Designing an antibody against a Rhizobium ArsR family regulator

Our target is a DNA-binding transcriptional regulator of the ArsR family, from Rhizobium.

Target sequence: MSTFSFDLEAASQLLDILGSPVRLEILRILEQGEISVTALAARVGMSQSAISQHLKKMRDRSVVMTRRSAQTIYYSLPAGSSASVVLAVLEGPPVPDPVIL

Starting antibody Fv: VH: EVQLVESGGGLVQPGKSLKLSCEASGFTFSEYIMHWVRQAPGRGLESVAYIDGDGDDIKYADAVKGRFTVSRDNAKNLLFLQMNILKSEDTAMYYCARNTYRGIYWGQGTMVTVSS VL: DIQMTQSPSSLPASLGDRVTINCQASQDTEGALNWYQQKPGKAPKLLIYYADLLGDGVPSRFSGSGSGRDSSFTISSLESEDIGSYYCQQQLRNPITFGPGTKLEIK

Predicted starting complex, target first:
């Protein structure tokens, strides 16, 4: 085996981002449309500082995008989101071994 | 598993104080906004207070402002409600609550009775 | 704060009836609306979240619908175990707020 057809480091870091129940919930919400940090915090039941730290991790890996409108920052998914594709696979046909806590 | 266990309720006279506690486990407590919700006997549910994970965003219901103080200890996974100058209308079951994307997860509650 | 109302406040019904409870919010909830059942002496139990999604282990005779400021909760065929109080609750904005409740009684 010589190499993969994709960037191993980038793929590993994407999977690290997705390895969080909170960030998976954020992704599901963002699939429905863009949302402000304040509204997202309320929907997930988390403090704005905690949500902002999760969002920063996702933004630093280009999993999410931002748009500023006046004093409000909105988060959304990029077109053709790799994170959204992975989430769809997890929700698709039965997986061999679901994650057990 | 997620658990919220309230304690500190009891019978007190009007004008006195009580401190409620809620011990949390099974989740990253410091990341969540925590709520106190109460229910007077035979009545509906009422939000009393909430506090964000860092303790910087705190809000109270009008009926308890100036008398109740919510606080948290993230190192010990504890949520508190200091209730001062208690009135008979504060008689209720008090629930510790965590709101999530899939709704509220409730403790079992602790009963506070304010009576002469 | 988002104010919530419910109707009716009390609902006598017979076994097998279709039961509907309505909830109105003072502003658009954007689907962030939940329904709870409360049995006497117990904490509330989630039935419906995000307006129309069933909670885990909740029987399919329960359903929710609605958009904007108006939502409804339906039991398709009332069973004796469904006696209790029902509350709507919004979580679009803090503080979370509840409807005043509907007491469902078998008669």
């Amino acid at each position: 085996m010589s190499t993969f057809s994709f960037d191993l480091e980038a793929a590993s870091q994407l999977l690290d981002i997705l390895g969080s129940p909170v960030r998976l919930e954020i992704l599901r919400i963002l699939e429905q449309g863009e949302i402000s940090v304040t509204a997202l915090a309320a929907r997930v039941g988390m403090s704005q500082s905690a949500i902002s730290q999760h969002l920063k991790k996702m933004r630093d890996r280009s999993v999410v995008m931002t748009r500023r409108s006046a004093q409000t920052i909105y988060y959304s998914l990029p077109a053709g989101s790799s994170a959204s594709v992975v989430l769809a696979v997890l929700e698709g046909p039965p997986v061999p071994d679901p994650v057990i806590l | 598993e997620v658990q919220l266990v309230e304690s500190g309720g009891g019978l007190v006279q009007p004008g006195k104080s009580l401190k409620l506690s809620c011990e949390a486990s099974g989740f990253t407590f410091s990341e969540y906004i925590m709520h106190w919700v109460r229910q007077a006997p035979g009545r509906g549910l009422e939000s009393v207070a909430y506090i964000d994970g860092d303790g910087d965003d705190i809000k109270y219901a009008d009926a308890v402002k100036g008398r109740f103080t919510v606080s948290r200890d993230n190192a010990k996974n504890l949520l508190f409600l200091q209730m001062n100058i208690l009135k008979s209308e504060d008689t209720a079951m008090y629930y510790c609550a965590r709101n999530t994307y899939r709704g509220i997860y409730w403790g079992q509650g602790t009963m506070v009775t304010v009576s002469s | 704060d988002i104010q919530m109302t419910q109707s009716p406040s009390s609902l006598p019904a017979s076994l097998g009836d279709r039961v509907t409870i309505n909830c109105q919010a003072s502003q658009d909830t954007e689907g962030a609306l939940n329904w709870y059942q409360q049995k006497p002496g117990k904490a509330p139990k989630l039935l419906i979240y995000y307006a129309d999604l069933l909670g885990d282990g909740v029987p399919s005779r329960f359903s929710g619908s609605g958009s904007g400021r108006d939502s409804s909760f339906t039991i398709s065929s009332l069973e004796s175990e469904d006696i209790g109080s029902y509350y709507c609750q919004q979580q679009l904005r803090n503080p979370i707020t509840f409807g005043p409740g509907t007491k469902l009684e078998i008669k």

Every structure and binding outcome here is predicted by computation; none is measured.

We begin with H:Tyr32Ala. (H: and L: mark the antibody's heavy and light chains, each numbered sequentially; target residues have no prefix.) This tyrosine rests against Met46. Predicted affinity is much lower, and the complex has no reliable model. Alanine is probably too short to reach the target. The starting design remains the template, the best so far, on which each mutant is built.

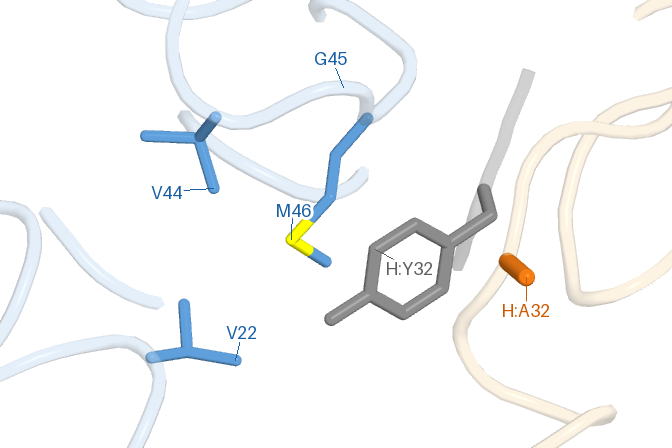
H:Tyr32Ala, with the old side chain gray, the new one orange, and target Val22, Val44, Gly45 and Met46 blue. The close-ups each come from a single predicted structure, whose polar contacts are dashed; the text counts only contacts that most of the models share.

Next, L:Asn94Trp replaces an asparagine that grazes Ala42. This is predicted to be very damaging. No dependable binding geometry emerges; perhaps the large indole lacks room.

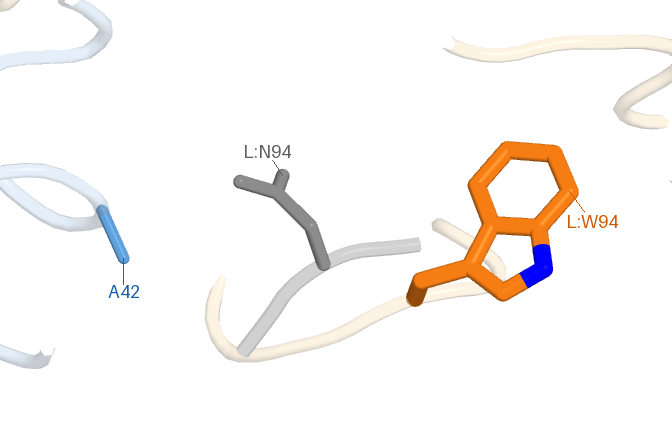
L:Asn94Trp beside target Ala42.

L:Glu30Tyr changes a glutamate that forms a salt bridge with Arg43. Predicted binding is reduced. The new contacts are uncertain, but a neutral ring presumably cannot stand in for the carboxylate.

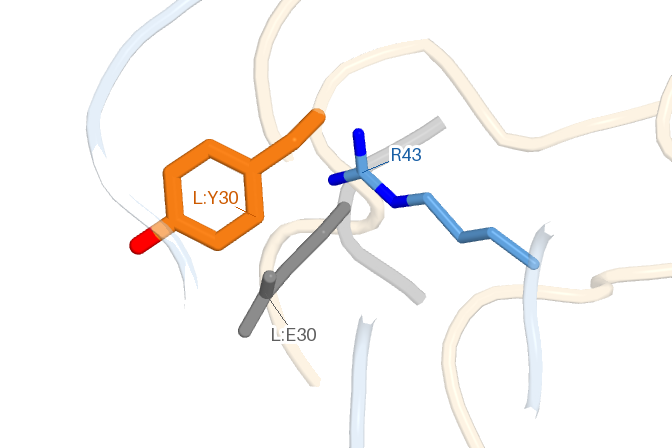
L:Glu30Tyr beside target Arg43.

Now consider H:Ile33Phe/H:Tyr101Phe/H:Arg102Tyr. The isoleucine lies along Gly45, Met46 and Ser47, the tyrosine against Glu25 and Ile29, and the arginine pairs with Glu25. This mutant is a far poorer predicted binder, with no trustworthy pose. Crowding or the lost charge could be responsible.

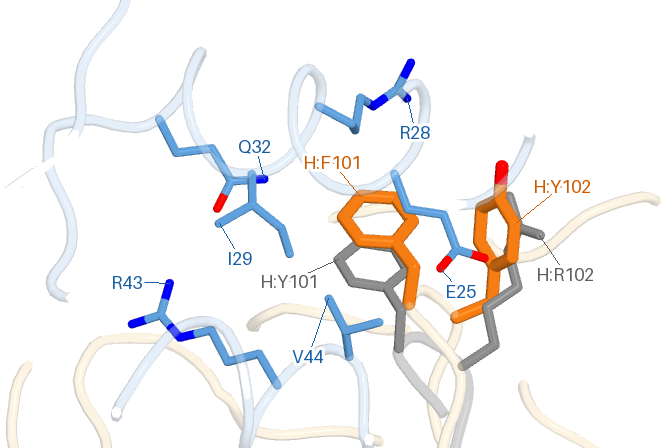
H:Tyr101Phe/H:Arg102Tyr near target Glu25, Ile29 and Arg43.

In H:Asp54Ile/H:Thr100Tyr/H:Tyr101Leu, the original aspartate hydrogen-bonds to Ser49, the threonine brushes Arg43 and Val44, and the tyrosine again covers Glu25 and Ile29. Predicted affinity is far lower. The arrangement is unresolved, and we cannot blame any one replacement.

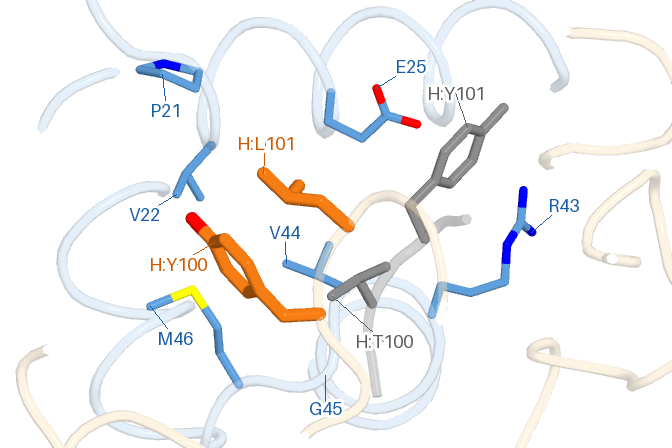
H:Thr100Tyr/H:Tyr101Leu near target Glu25, Arg43 and Val44.

H:Arg102Gly alters only the arginine paired with Glu25. It is expected to reduce affinity. Without a convincing model, we can only suspect the missing salt bridge or a floppier loop.

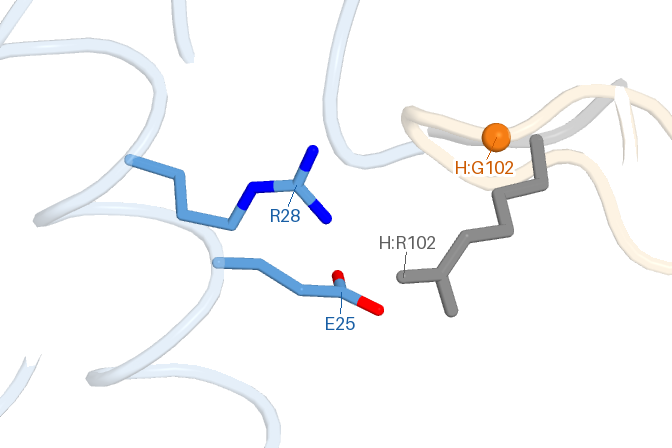
H:Arg102Gly with target Glu25 and Arg28.

H:Tyr32Val/H:Ile33Gln/H:Asp52Tyr changes three residues that together cover Gly45 through Ser47. Predicted binding is greatly reduced, and the antibody's placement is unclear. Their combined shape may no longer match this target loop.

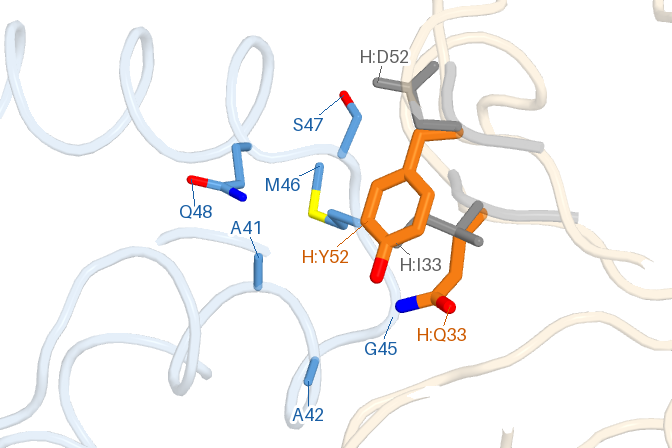
H:Ile33Gln/H:Asp52Tyr laid onto the template's pose, near target Gly45, Met46 and Ser47.

With H:Asp52Asn/H:Tyr101Ile/L:Arg93Lys, we exchange the aspartate against Ser47, the tyrosine against Glu25 and Ile29, and an arginine skimming Ala42. The result is a much poorer predicted binder, lacking a reliable pose. All three mutants without H:Tyr101 have fared badly, hinting that it matters, though none isolates it.

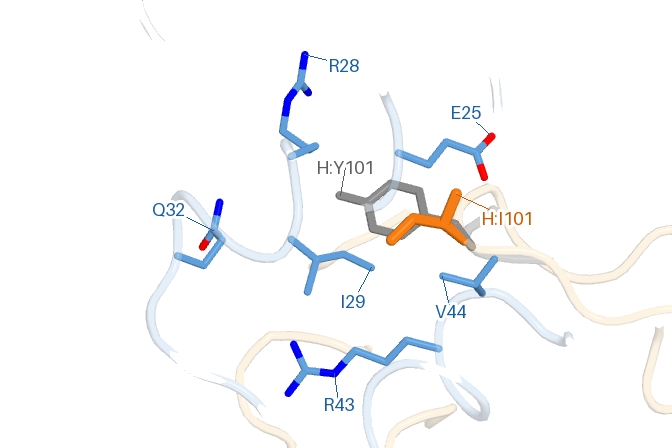
H:Tyr101Ile near target Glu25, Ile29 and Arg43.

H:Met34Ile replaces a methionine in the first heavy-chain binding loop that makes no consistent target contact. Predicted affinity is higher, and this becomes the template. Isoleucine makes no consistent contact either, yet L:Tyr50 now leans on Arg43 and L:Leu92 on Ala39. Meanwhile H:Glu31 loses its packing with Met46 and its backbone bond to Ser47, and H:Asp54 releases Ser49. The branched side chain may act indirectly, reseating the loop.

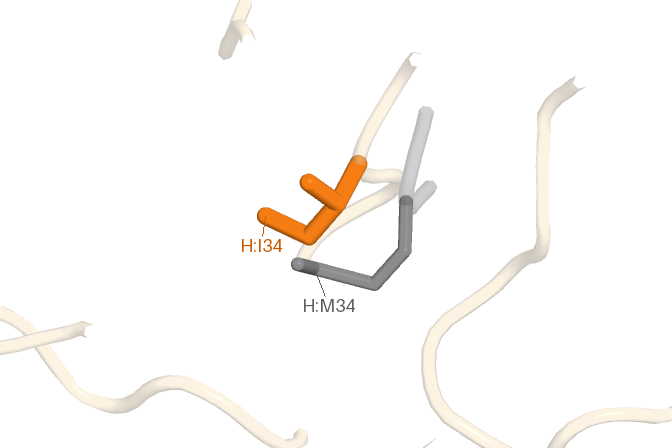
H:Met34Ile, with no target residue close enough to draw.

L:Gln91Arg changes a glutamine lightly touching Ala42 and Arg43. The replacement is predicted to be severely damaging. No clear complex forms in the model; a longer, positive side chain may be repelled by Arg43.

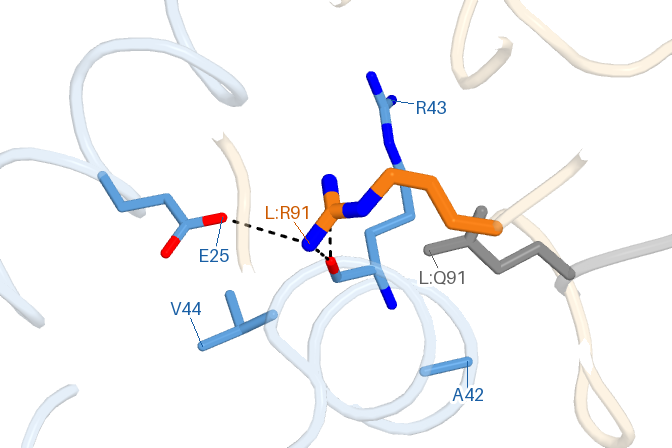
L:Gln91Arg near target Ala42 and Arg43.

Take H:Glu31Lys/H:Asn99Ser/L:Tyr50Phe. The glutamate grazes Val22, Met46 and His54, the asparagine hydrogen-bonds to the Ala42 backbone, and the tyrosine both rests on and hydrogen-bonds to Arg43. Predicted binding is sharply reduced. The geometry is uncertain, leaving charge reversal and lost hydrogen bonds as possible causes.

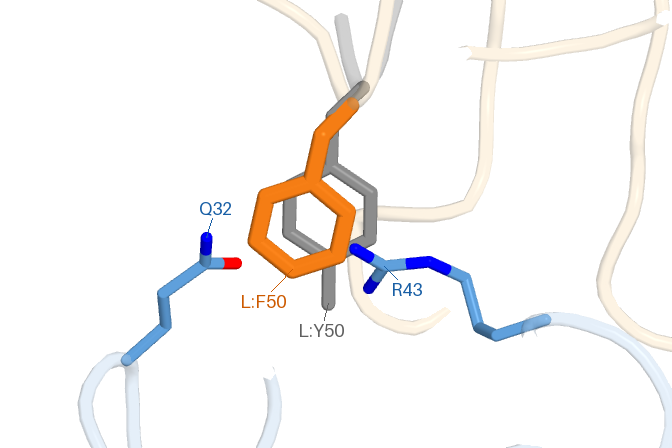
L:Tyr50Phe with target Gln32 and Arg43.

L:Leu92Phe exchanges the leucine sitting against Ala39. We get a far poorer predicted binder. Its contacts cannot be trusted, but a rigid ring may fit badly where a branched chain sits comfortably.

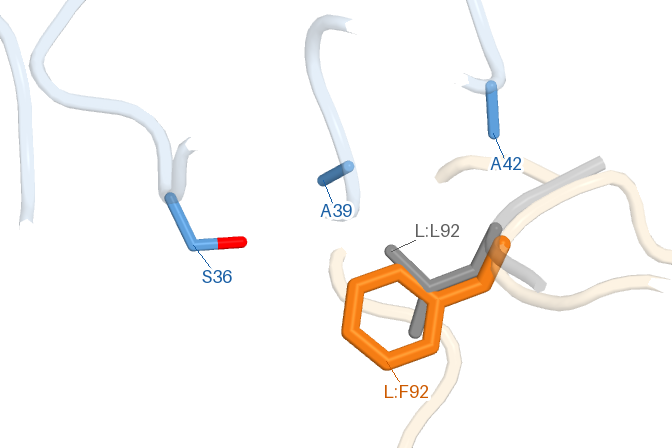
L:Leu92Phe laid onto the template's pose, near target Ser36, Ala39 and Ala42.

Now H:Tyr32Arg/H:Ile33Leu/L:Tyr50Gln. Both heavy-chain residues touch Met46, the isoleucine also holds Gly45, and the light-chain tyrosine engages Arg43. The combination is predicted to be advantageous, and all three replacements enter the template. H:Arg32 forms a salt bridge with Glu25 and hydrogen-bonds to the Val44 backbone. H:Leu33 keeps the backbone bond to Gly45 and the Met46 contact, while L:Gln50 preserves both packing and hydrogen bonding with Arg43. Elsewhere, H:Thr28 meets Pro21, H:Glu31 settles against Val22, and L:Glu30 hydrogen-bonds to Ser36. The new charge pair is an attractive explanation, but the three changes arrive together.

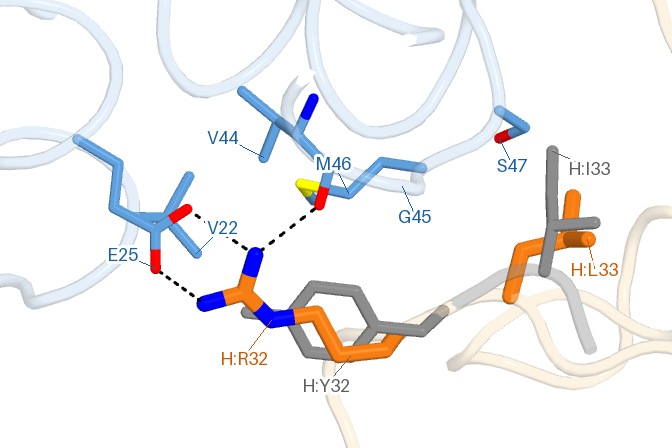
H:Tyr32Arg/H:Ile33Leu near target Glu25, Val44, Gly45 and Met46.

L:Ala32Val enlarges an alanine in the first light-chain loop that has no persistent target contact. Predicted binding is improved, so we carry it forward. Valine reaches Ala39, and H:Asn99 now also presses against Gly45. The two extra methyl groups probably fill a small gap beside the target helix.

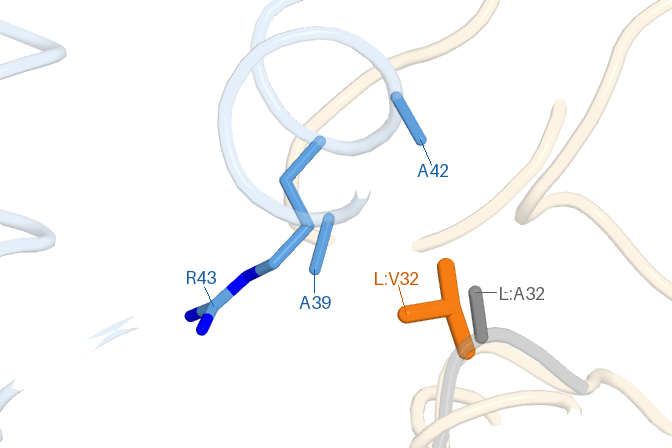
L:Ala32Val with target Ala39, Ala42 and Arg43.

H:Arg98Phe replaces an arginine that only just reaches Val44. Predicted affinity is lower. Phenylalanine finds no lasting partner, and so small a change in contacts does not explain the result.

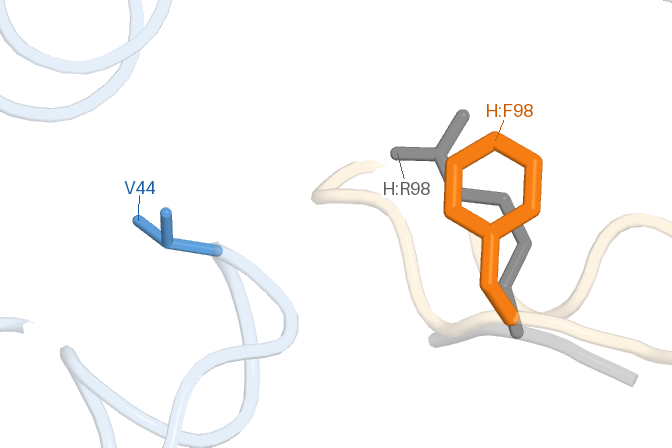
H:Arg98Phe beside target Val44.

H:Leu33Ile restores the original residue where leucine bonds, backbone to backbone, with Gly45. Predicted binding is essentially unchanged, and the template keeps leucine. Isoleucine retains that bond and nestles against Gly45 and Met46, while H:Asp52 loses a hydrogen bond to Ser47. These effects may cancel, and leucine seems unlikely to explain the earlier triple mutant's gain.

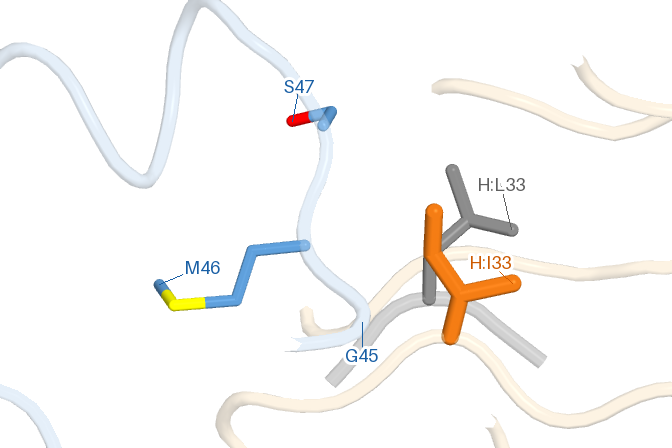
H:Leu33Ile with target Gly45, Met46 and Ser47.

L:Glu30Ala shortens the glutamate now hydrogen-bonded to Ser36. This is expected to reduce affinity greatly. Alanine merely brushes Arg43, and L:Val32 comes away from Ala39. Given the earlier tyrosine result, the carboxylate plausibly helps anchor this loop.

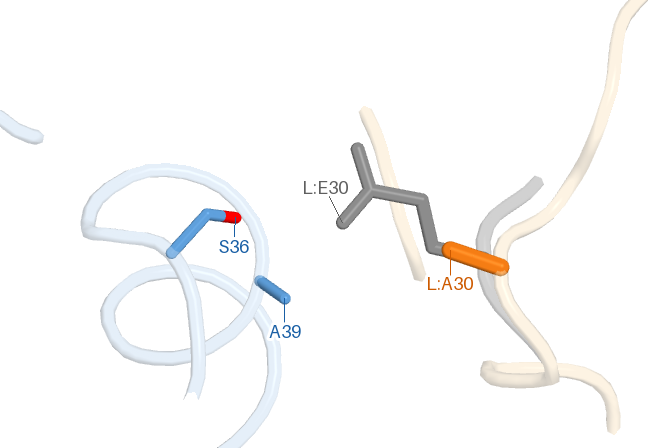
L:Glu30Ala with target Ser36 and Ala39.

H:Asn99Ile changes the asparagine that hydrogen-bonds to the Ala42 backbone and lies against Gly45. Predicted affinity is much lower. Isoleucine still touches Gly45, and H:Arg98 gains a salt bridge with Glu25, but the Ala42 bond is gone. Apparently the added charge pair cannot compensate for a well-placed amide.

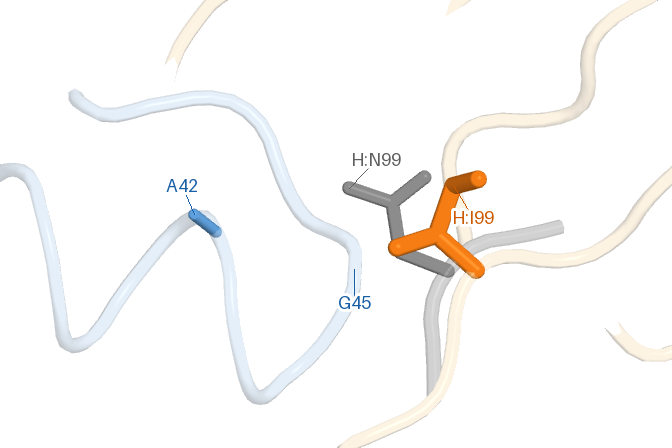
H:Asn99Ile with target Ala42 and Gly45.

The best design therefore carries H:Tyr32Arg/H:Ile33Leu/H:Met34Ile/L:Ala32Val/L:Tyr50Gln. It is a far better predicted binder than the start, although its modelled interface is only moderately confident.

Final design: VH: EVQLVESGGGLVQPGKSLKLSCEASGFTFSERLIHWVRQAPGRGLESVAYIDGDGDDIKYADAVKGRFTVSRDNAKNLLFLQMNILKSEDTAMYYCARNTYRGIYWGQGTMVTVSS VL: DIQMTQSPSSLPASLGDRVTINCQASQDTEGVLNWYQQKPGKAPKLLIYQADLLGDGVPSRFSGSGSGRDSSFTISSLESEDIGSYYCQQQLRNPITFGPGTKLEIK

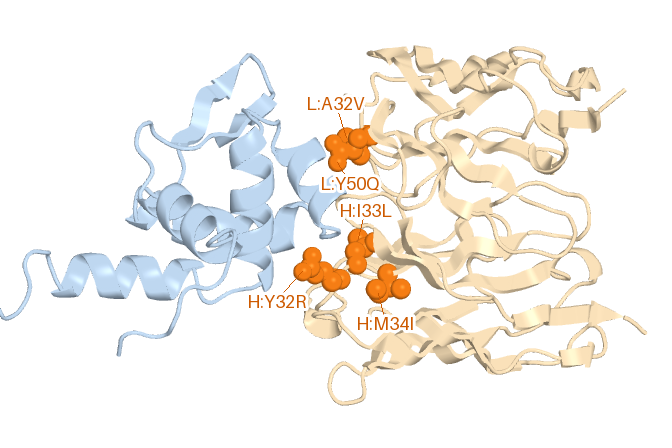
The final complex, target pale blue and antibody pale orange, with side chains that differ from the start as orange spheres.

So what does this target want? The predictions favor hydrogen bonds to its backbone from Ala42 through Gly45, supplied by the side chains of H:Asn99, L:Gln91 and H:Arg32 and the backbones of H:Tyr101 and H:Leu33. Around these, they favor polar partners: arginine facing Glu25, L:Glu30 at Ser36 and L:Gln50 at Arg43. For packing, they favor H:Tyr101 on Ile29 and modest aliphatic side chains: L:Val32 and L:Leu92 against Ala39, leucine or isoleucine at H:33, and isoleucine at H:34, away from direct contact.

They disfavor large rings at L:92 and L:94, arginine at L:91, alanine at H:32, and giving up the polar groups of L:Glu30, H:Asn99, H:Arg98 or H:Arg102.